A minibinder against the UPF0303 protein REIFOR_02448

The target is REIFOR_02448, a bacterial protein of the UPF0303 family. Its site is mostly helical, with aliphatic side chains lying among acidic and other polar groups.

Target sequence: MTLDELLEQENTLVFPHFNSNDAWQLGVLLRELALAADISISIDISLFDQLLFAHAMTGTTLENAHWIRRKKTVVKRFAHSSYYMGELYRVQGSSFEAATLLDPNEYAAHGGCFPILIAGTGMVGSVTVSGLAQLDDHILVTQALALYVTQQVNH

Starting binder, 85 residues: MLSEAARQALDHLADIIYQKLKENPDSSKTKGVFPSEKSEAEEVFKELKKILEEVEKKEKIEVKIELKKDNDFVIFKINIKRLKK

Backbone model:
């Protein structure tokens, strides 16, 4: 995916509203998609620093929780998906760590965390998964968001 | 007509598959899913087939689509197998 394509996701995966019931429904959707795909992930949906949904599927470990935390810090700081932030520097022949000098124990610019965006407001939180290769984590999160945003808009 | 989210996801599908194939050159099999609302599932399936047939022509792969239904969604399970030589 190109940088322009990744930014376009941030222009289209935008909610009119998002509350704790939405977090529950999105979290359940992510788990259902993972079960259908025969994969195991850990899921975190948070508004700012408030955790609204968390689930660790069988086969995930504390290491997945550490990945989630480090991906969330990137999205919280830069207000872009964690996959975009890694790709931004990679396509320049660099890396997130080299360009930002941020501690890799606290920041992981790897796919799997996407901002929760509200039309007219901006970023209010994040949805994060860990358990797959970084592109696959990013795709799963954005697929779930695309489906849930479509359902919400069609109401 | 397809929703904007569904169209955007479909527009990127081939490039995603090419990237996954590049990142896993030794893997003989790759799996993915493409979820859809029931209301647009027939149109999504037609577009999926078109895209995946183009990828099959360009790459030495065989692609199979498995349909799984849920109460609110249709989930297309995409199975990719590398063909030898």
């Amino acid at each position: 995916m190109t940088l322009d394509e990744l930014l376009e996701q941030e222009n289209t995966l935008v909610f009119p509203h998002f509350n704790s019931n939405d977090a529950w429904q999105l979290g359940v959707l992510l788990r259902e998609l993972a079960l259908a795909a025969d994969i195991s992930i850990s899921i975190d949906i948070s508004l700012f620093d408030q955790l609204l949904f968390a689930h660790a599927m069988t086969g995930t470990t504390l290491e997945n929780a550490h990945w989630i935390r480090r991906k969330k810090t990137v999205v919280k700081r830069f207000a872009h998906s964690s996959y975009y932030m890694g790709e931004l520097y990679r396509v320049q022949g660099s890396s997130f760590e080299a360009a930002t000098l941020l501690d890799p124990n606290e920041y992981a610019a790897h796919g799997g965390c996407f901002p929760i965006l509200i039309a007219g407001t901006g970023m209010v939180g994040s949805v994060t998964v860990s358990g797959l290769a970084q592109l696959d984590d990013h795709i799963l999160v954005t697929q779930a968001l695309a489906l849930y945003v479509t359902q919400q808009v069609n109401h | 007509m397809l929703s904007e989210a569904a169209r955007q996801a479909l527009d990127h599908l081939a490039d995603i598959i090419y990237q996954k194939l590049k990142e896993n050159p030794d893997s003989s099999k790759t799996k993915g899913v493409f979820p859809s609302e029931k209301s647009e599932a027939e149109e999504v399936f037609k577009e999926l087939k078109k895209i995946l047939e183009e990828v099959e022509k360009k790459e030495k792969i065989e692609v199979k689509i498995e349909l799984k239904k849920d109460n609110d969604f249709v989930i297309f399970k995409i199975n990719i197998k590398r063909l030898k030589k």

Structures and binding effects described here are all computed, and none is an experimental result.

The binder's first helix runs past target M1, E5, E8, T12, D136 and I139, while its first and third strands cover target L29, L33, A36, A37 and L147. Each step applies a pair of changes to the baseline, the best design so far, which at the outset is the starting binder.

Step 1 makes H12Y and D15S in the binder's first helix, and the design ranks worse. In the baseline, H12 rests against target E5 and hydrogen bonds to it, while D15 puts a like charge near the same glutamate. Serine removes that charge, but tyrosine may be too long to replace the histidine. The variant cannot be placed reliably on the target, so this remains an inference.

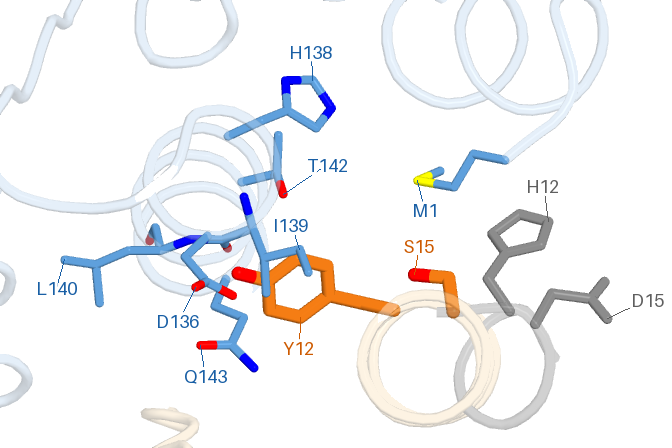
Binder H12Y and D15S overlaid on the baseline pose near target M1, D136 and I139, with old side chains gray, new ones orange and target residues blue. In every panel, a dashed line is a polar contact in that particular model; the text counts only contacts that most of the models share.

Step 2 combines Q8K with F73Y, and the predicted effect is negative. Binder Q8 hydrogen bonds to target T12, and F73, on the third strand, lies against target L29 and L147. Lysine replaces a neutral amide with a charge, and tyrosine adds a hydroxyl to the ring. The new contacts are uncertain, and neither change can be singled out.

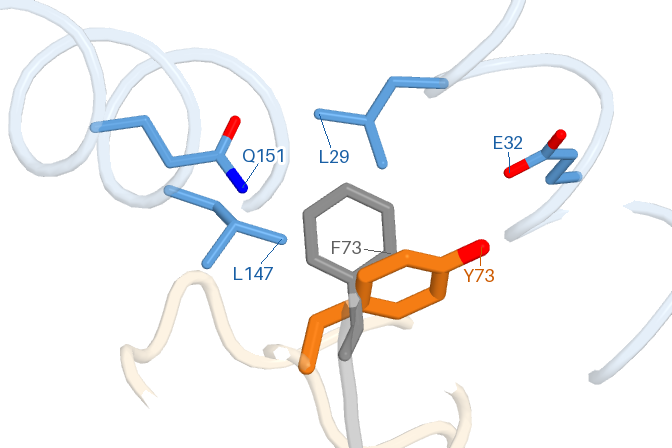
Binder F73Y overlaid on the baseline pose, with target L29, E32, L147 and Q151.

With Q8L and K20R, step 3 is predicted to bind worse. Leucine cannot make the hydrogen bond from binder Q8 to target T12, whereas arginine could in principle keep the salt bridge from binder K20 to target D136. The lost hydrogen bond is a plausible cost, though no dependable structure confirms it.

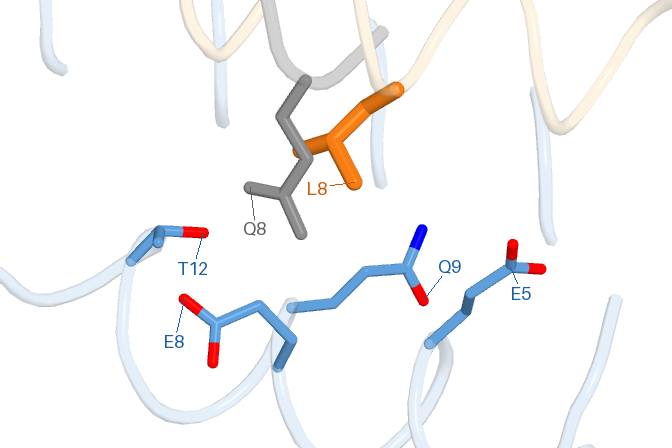
Binder Q8L beside target E5, E8, Q9 and T12.

Step 4, I16D with K68R, ranks worse. Binder I16 sits against target M1 and I139, while K68, on the second strand, only grazes target A36. The variant's placement is unresolved, but a carboxylate between two hydrophobic side chains would probably give up water without gaining a polar partner.

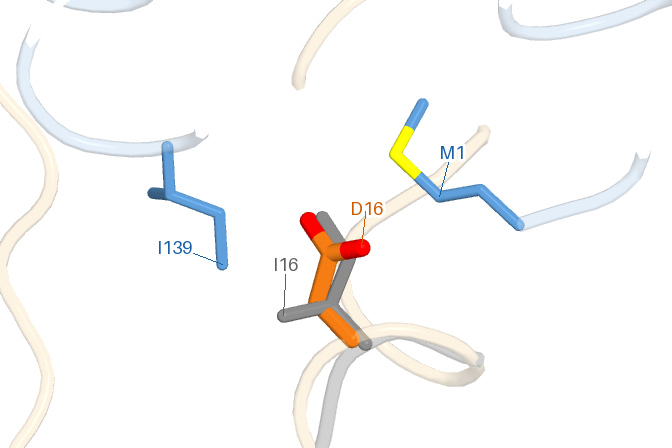
Binder I16D overlaid on the baseline pose, with target M1 and I139.

For E4L and F34Q in step 5, the predicted effect is negative. Binder E4 lies near the like charge of target E8, and binder F34 makes marginal contact with target Q143. Removing a repulsion might be expected to help, so the old contacts do not explain the result, and the new ones are unknown.

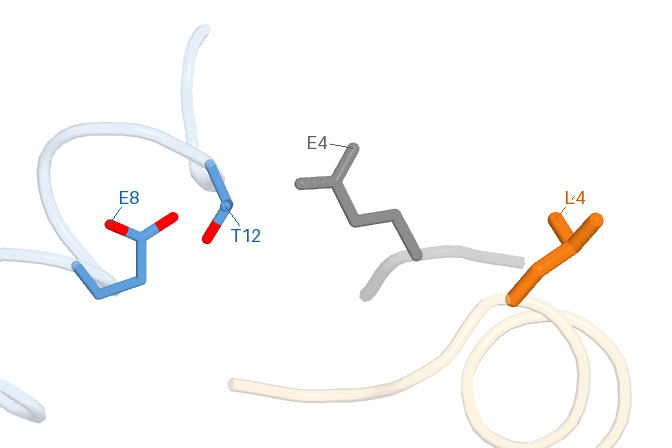
Binder E4L with target E8 and T12.

Step 6 introduces I16F and I75Y and is predicted to bind worse. Both binder isoleucines make nonpolar contacts, I16 with target M1 and I139, and I75 with target L33 and A36. Aromatic rings may fit poorly where branched aliphatic groups sat, although the modelled complex is too uncertain to show a clash.

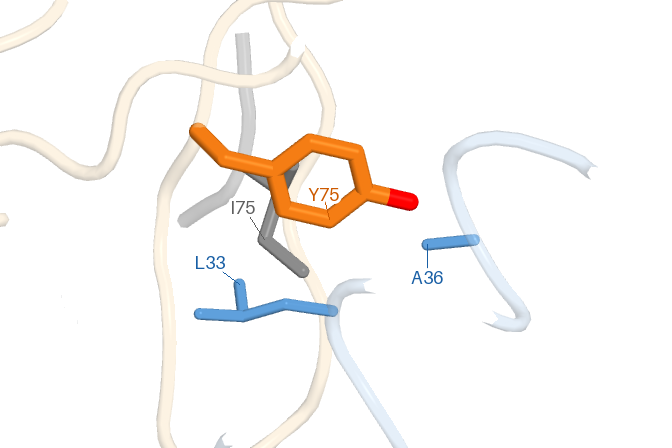
Binder I75Y with target L33 and A36.

Step 7 makes E37A and K68A, and the result ranks worse. Binder E37, on the first strand, lies along target L147, T150 and Q151 and hydrogen bonds to the backbone of Q151. Alanine would give up much of that contact, while binder K68 has little to lose. No clear binding arrangement emerges to test this reading.

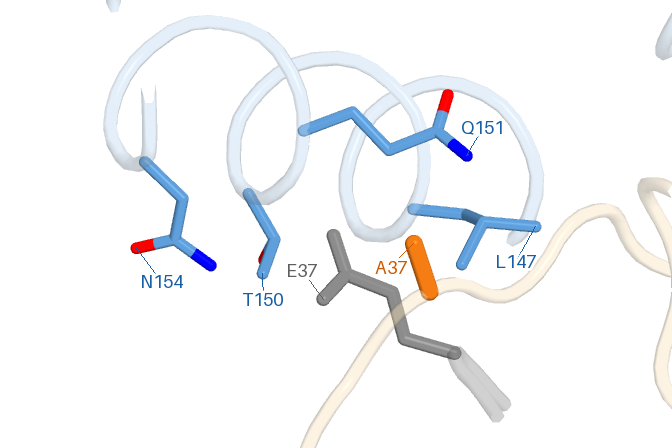
Binder E37A overlaid on the baseline pose, with target L147, T150 and Q151.

Q19N and K20M, in step 8, have a negative predicted effect. Binder Q19 hydrogen bonds to target Y83 and the backbone of target M1, and leans on target L135. The shorter asparagine may not reach these partners, and methionine cannot form the salt bridge to target D136. Either loss could matter, as the new geometry is undetermined.

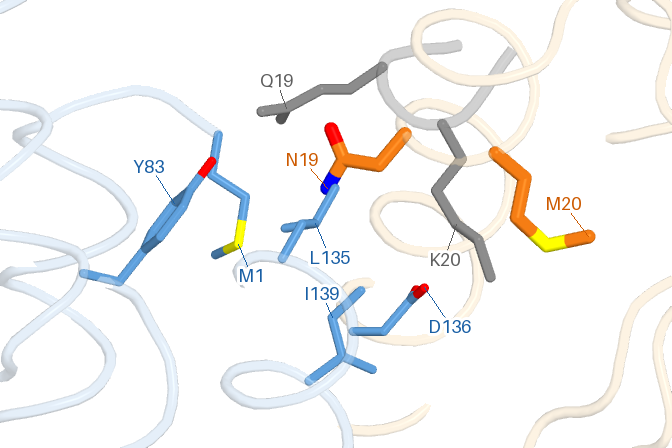
Binder Q19N and K20M overlaid on the baseline pose, with target M1, Y83, L135 and D136.

Step 9 pairs S3D with F73Y and ranks worse. Binder S3, in a loop, just brushes target T150, and tyrosine retains the ring that meets target L29 and L147. These contacts offer no clear explanation, and the variant has no trustworthy placement.

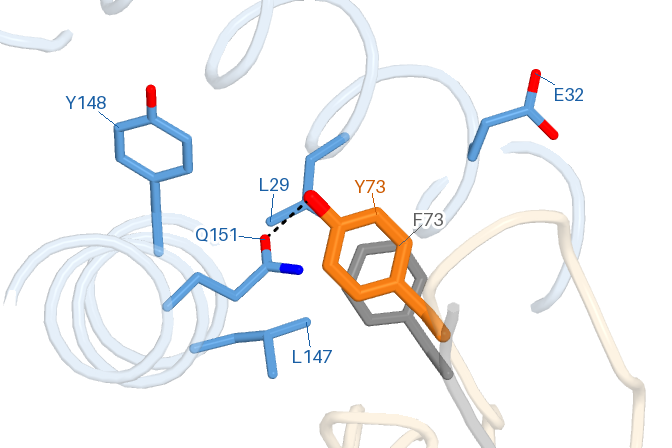
Binder F73Y among target L29, E32, L147, Y148 and Q151.

The step 10 design, carrying A5E and E37D, is predicted to bind worse. Binder A5 fits against target A146, a contact between small side chains that may leave no room for glutamate. Aspartate at binder position 37 also shortens the reach toward the backbone of target Q151. Both readings rest on the baseline structure alone.

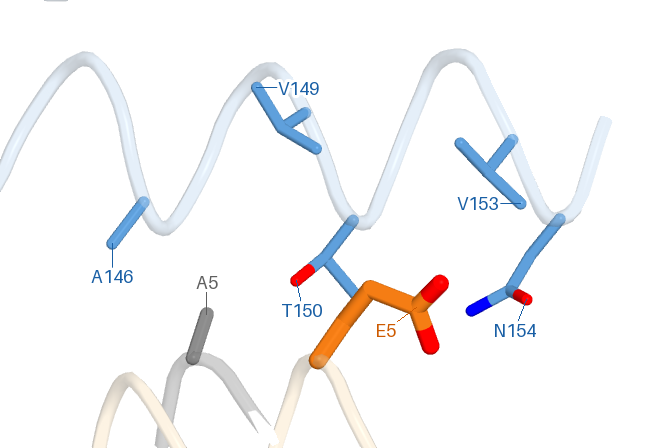
Binder A5E near target A146, V149 and T150.

In step 11, E37S and F73A give a negative predicted effect. Both original binder residues touch target L147, and F73 also covers target L29. Shrinking them together probably uncovers this hydrophobic patch, though where the variant would sit is unclear.

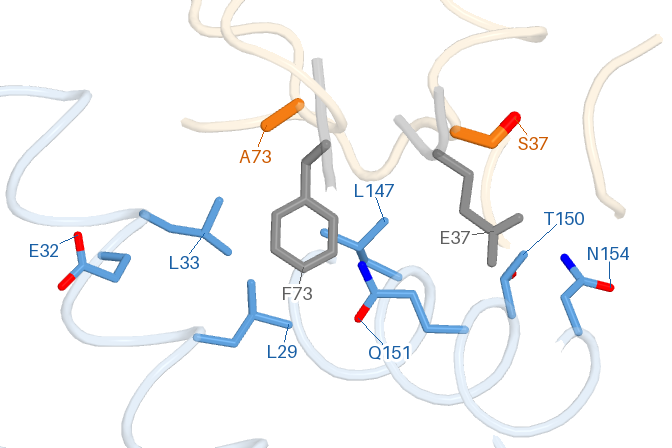
Binder E37S and F73A with target L29, L33, L147, T150 and Q151.

Step 12 tries Q8K with H12L and ranks worse. The changes replace the binder's hydrogen-bonding partners for target T12 and E5, respectively. Lysine might suit the acidic surroundings, but leucine offers them no polar group. No reliable complex is available to separate the two effects.

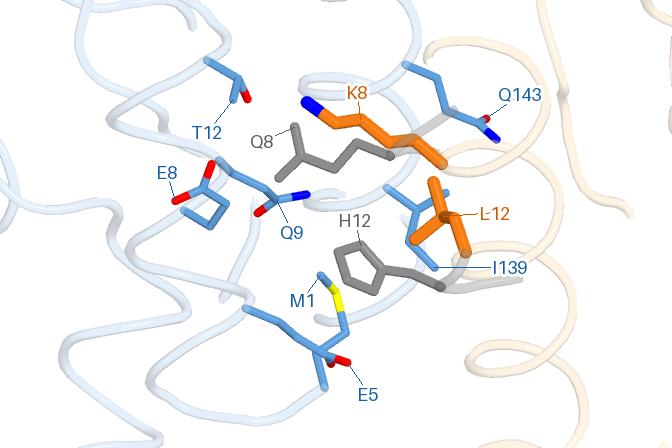
Binder H12L and Q8K with target M1, E5, E8 and T12.

Step 13 joins D15S to F73Y and ranks better. Binder S15 now hydrogen bonds to target E5, where aspartate had set one negative charge near another, and Y73 keeps the ring contacts with target L29 and L147. Relief of the repulsion is a plausible reason, although neither change is tested alone. Both appeared earlier in pairs that ranked worse, which suggests that their partners there carried a cost. This design becomes the baseline.

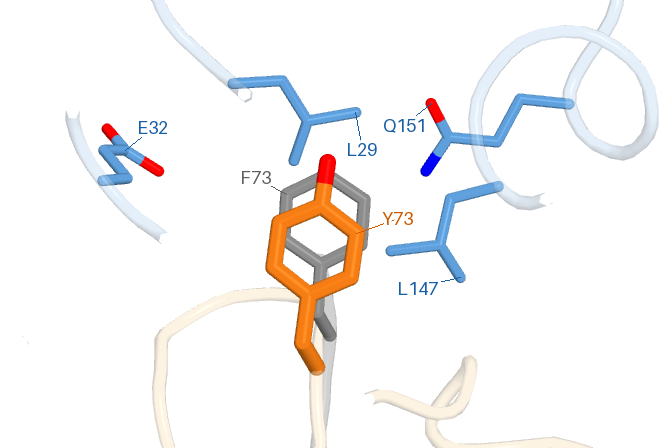
Binder F73Y with target L29, E32, L147 and Q151.

Step 14 adds E4Q and S36D, and the predicted effect is strongly negative. In the new baseline, binder E4 rests on target T12 and binder S36 only skims target L147. Aspartate may be unwelcome beside that leucine, but such modest contacts hardly account for so large a drop, and the variant's own are unresolved.

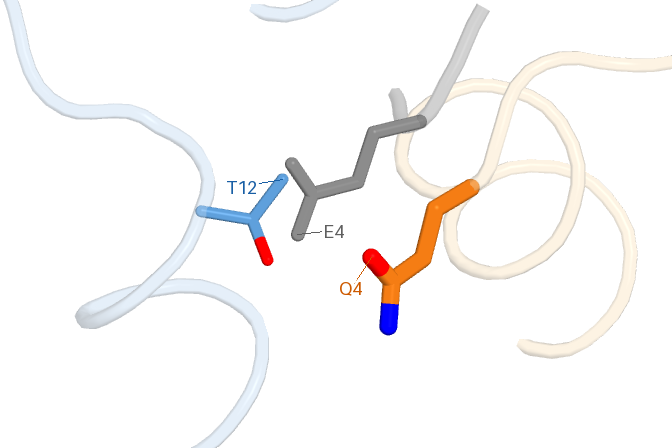
Binder E4Q overlaid on the baseline pose, with target T12.

With V33F and K77D, step 15 ranks far worse. Binder V33 touches target A37 and makes a backbone hydrogen bond to target Q143, while binder K77 forms a salt bridge with target D38. Aspartate would turn that attraction into repulsion, and phenylalanine may crowd the strand. The prediction is too uncertain to show either directly.

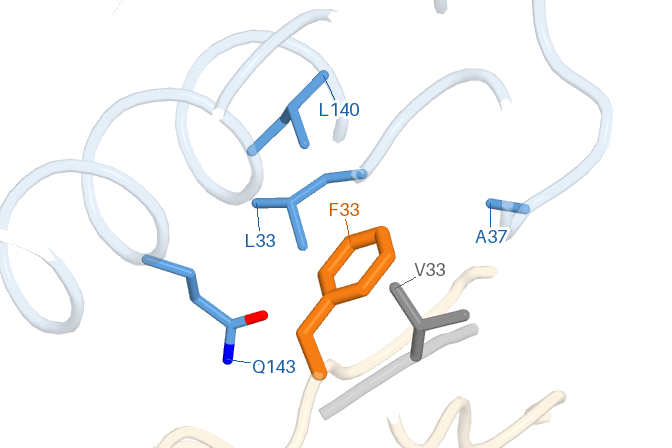
Binder V33F among target L33, A37, L140 and Q143.

Step 16 makes V33I and E37K and is predicted to bind far better. Binder I33 keeps the contact with target A37 and the backbone hydrogen bond to target Q143. Binder E37 lay against target T150 and Q151, whereas K37 only lightly meets these and L147. Isoleucine may fill its space more fully, and lysine may suit the target's overall negative charge, but the contacts do not explain the size of the gain or apportion it. Both changes enter the baseline.

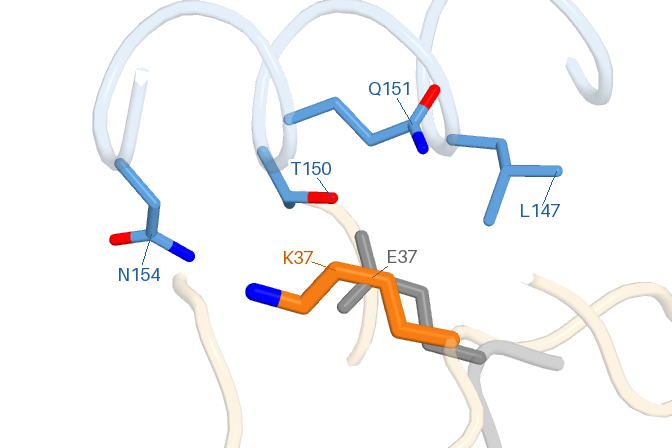
Binder E37K with target L147, T150, Q151 and N154.

Step 17 combines H12L with the reversion K37E and ranks far worse. Binder H12 now lies against target M1 and E5 and hydrogen bonds to target E8. Leucine cannot keep that bond, and glutamate restores a negative charge at binder position 37. Either could contribute, and the variant yields no dependable contacts.

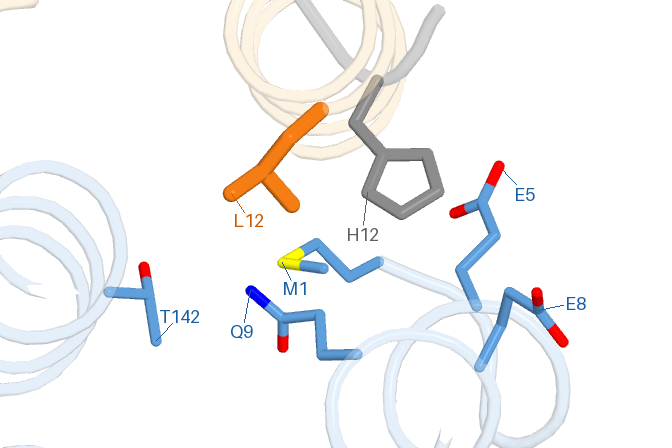
Binder H12L with target M1, E5, E8 and Q9.

For H12Y and K37D in step 18, the predicted effect is strongly negative. Tyrosine can hydrogen bond, but its larger ring may not fit as histidine does among target M1, E5 and E8, and aspartate again reverses the charge at binder position 37. With the placement in doubt, the causes remain entangled.

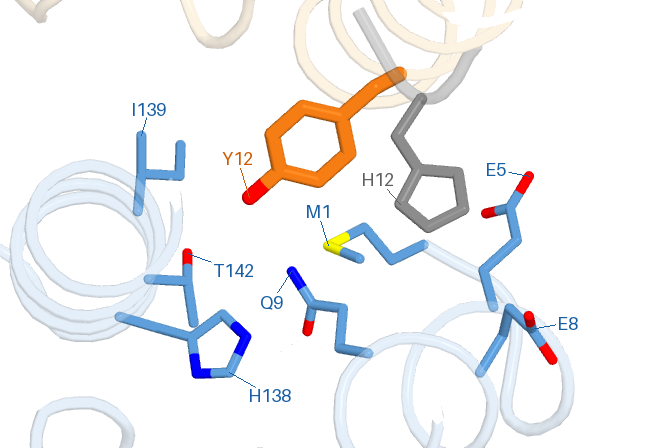
Binder H12Y with target M1, E5, E8, H138 and I139.

The best design overall is that of step 16, which carries D15S, V33I, E37K and F73Y. It ranks far better than the start, and its interface is predicted with confidence.

Final sequence: MLSEAARQALDHLASIIYQKLKENPDSSKTKGIFPSKKSEAEEVFKELKKILEEVEKKEKIEVKIELKKDNDYVIFKINIKRLKK

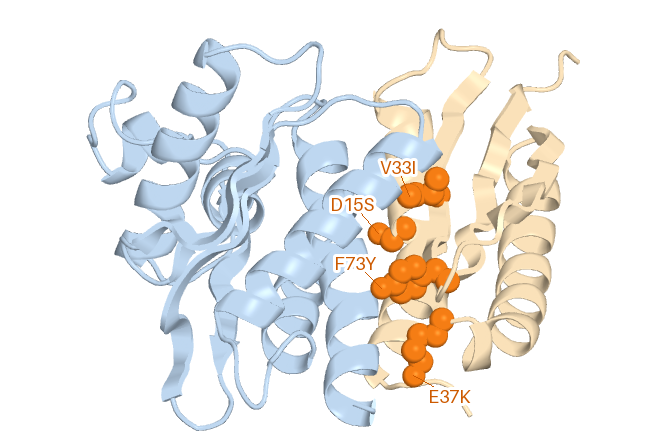
The whole final complex, with the target pale blue, the binder pale orange and the side chains that differ from the start as orange spheres.

Because every change came in a pair, the preferences of this target are inferred. Along the binder's helix, the predictions favor polar side chains without negative charge facing target E5, E8 and T12, namely Q8, H12 and S15. They also favor a small A5 against target A146, an aliphatic I16 against target M1 and I139, a Q19 long enough to reach target Y83, and K20 paired with target D136.

On the binder's strands, the predictions favor nonpolar I33, P35 and I75 over target L33, A37 and L147. An aromatic ring suits binder position 73, where the final tyrosine covers target L29 and L147 and also hydrogen bonds to target Q151. Lysine is favored at binder positions 37 and 77, although K37 makes little contact and K77 ends up hydrogen bonded to the backbone of target A36. The predictions argue against leucine or tyrosine in place of binder H12, aromatic bulk at binder positions 16, 33 and 75, trimming the ring at 73, and new acidic groups facing this already acidic target.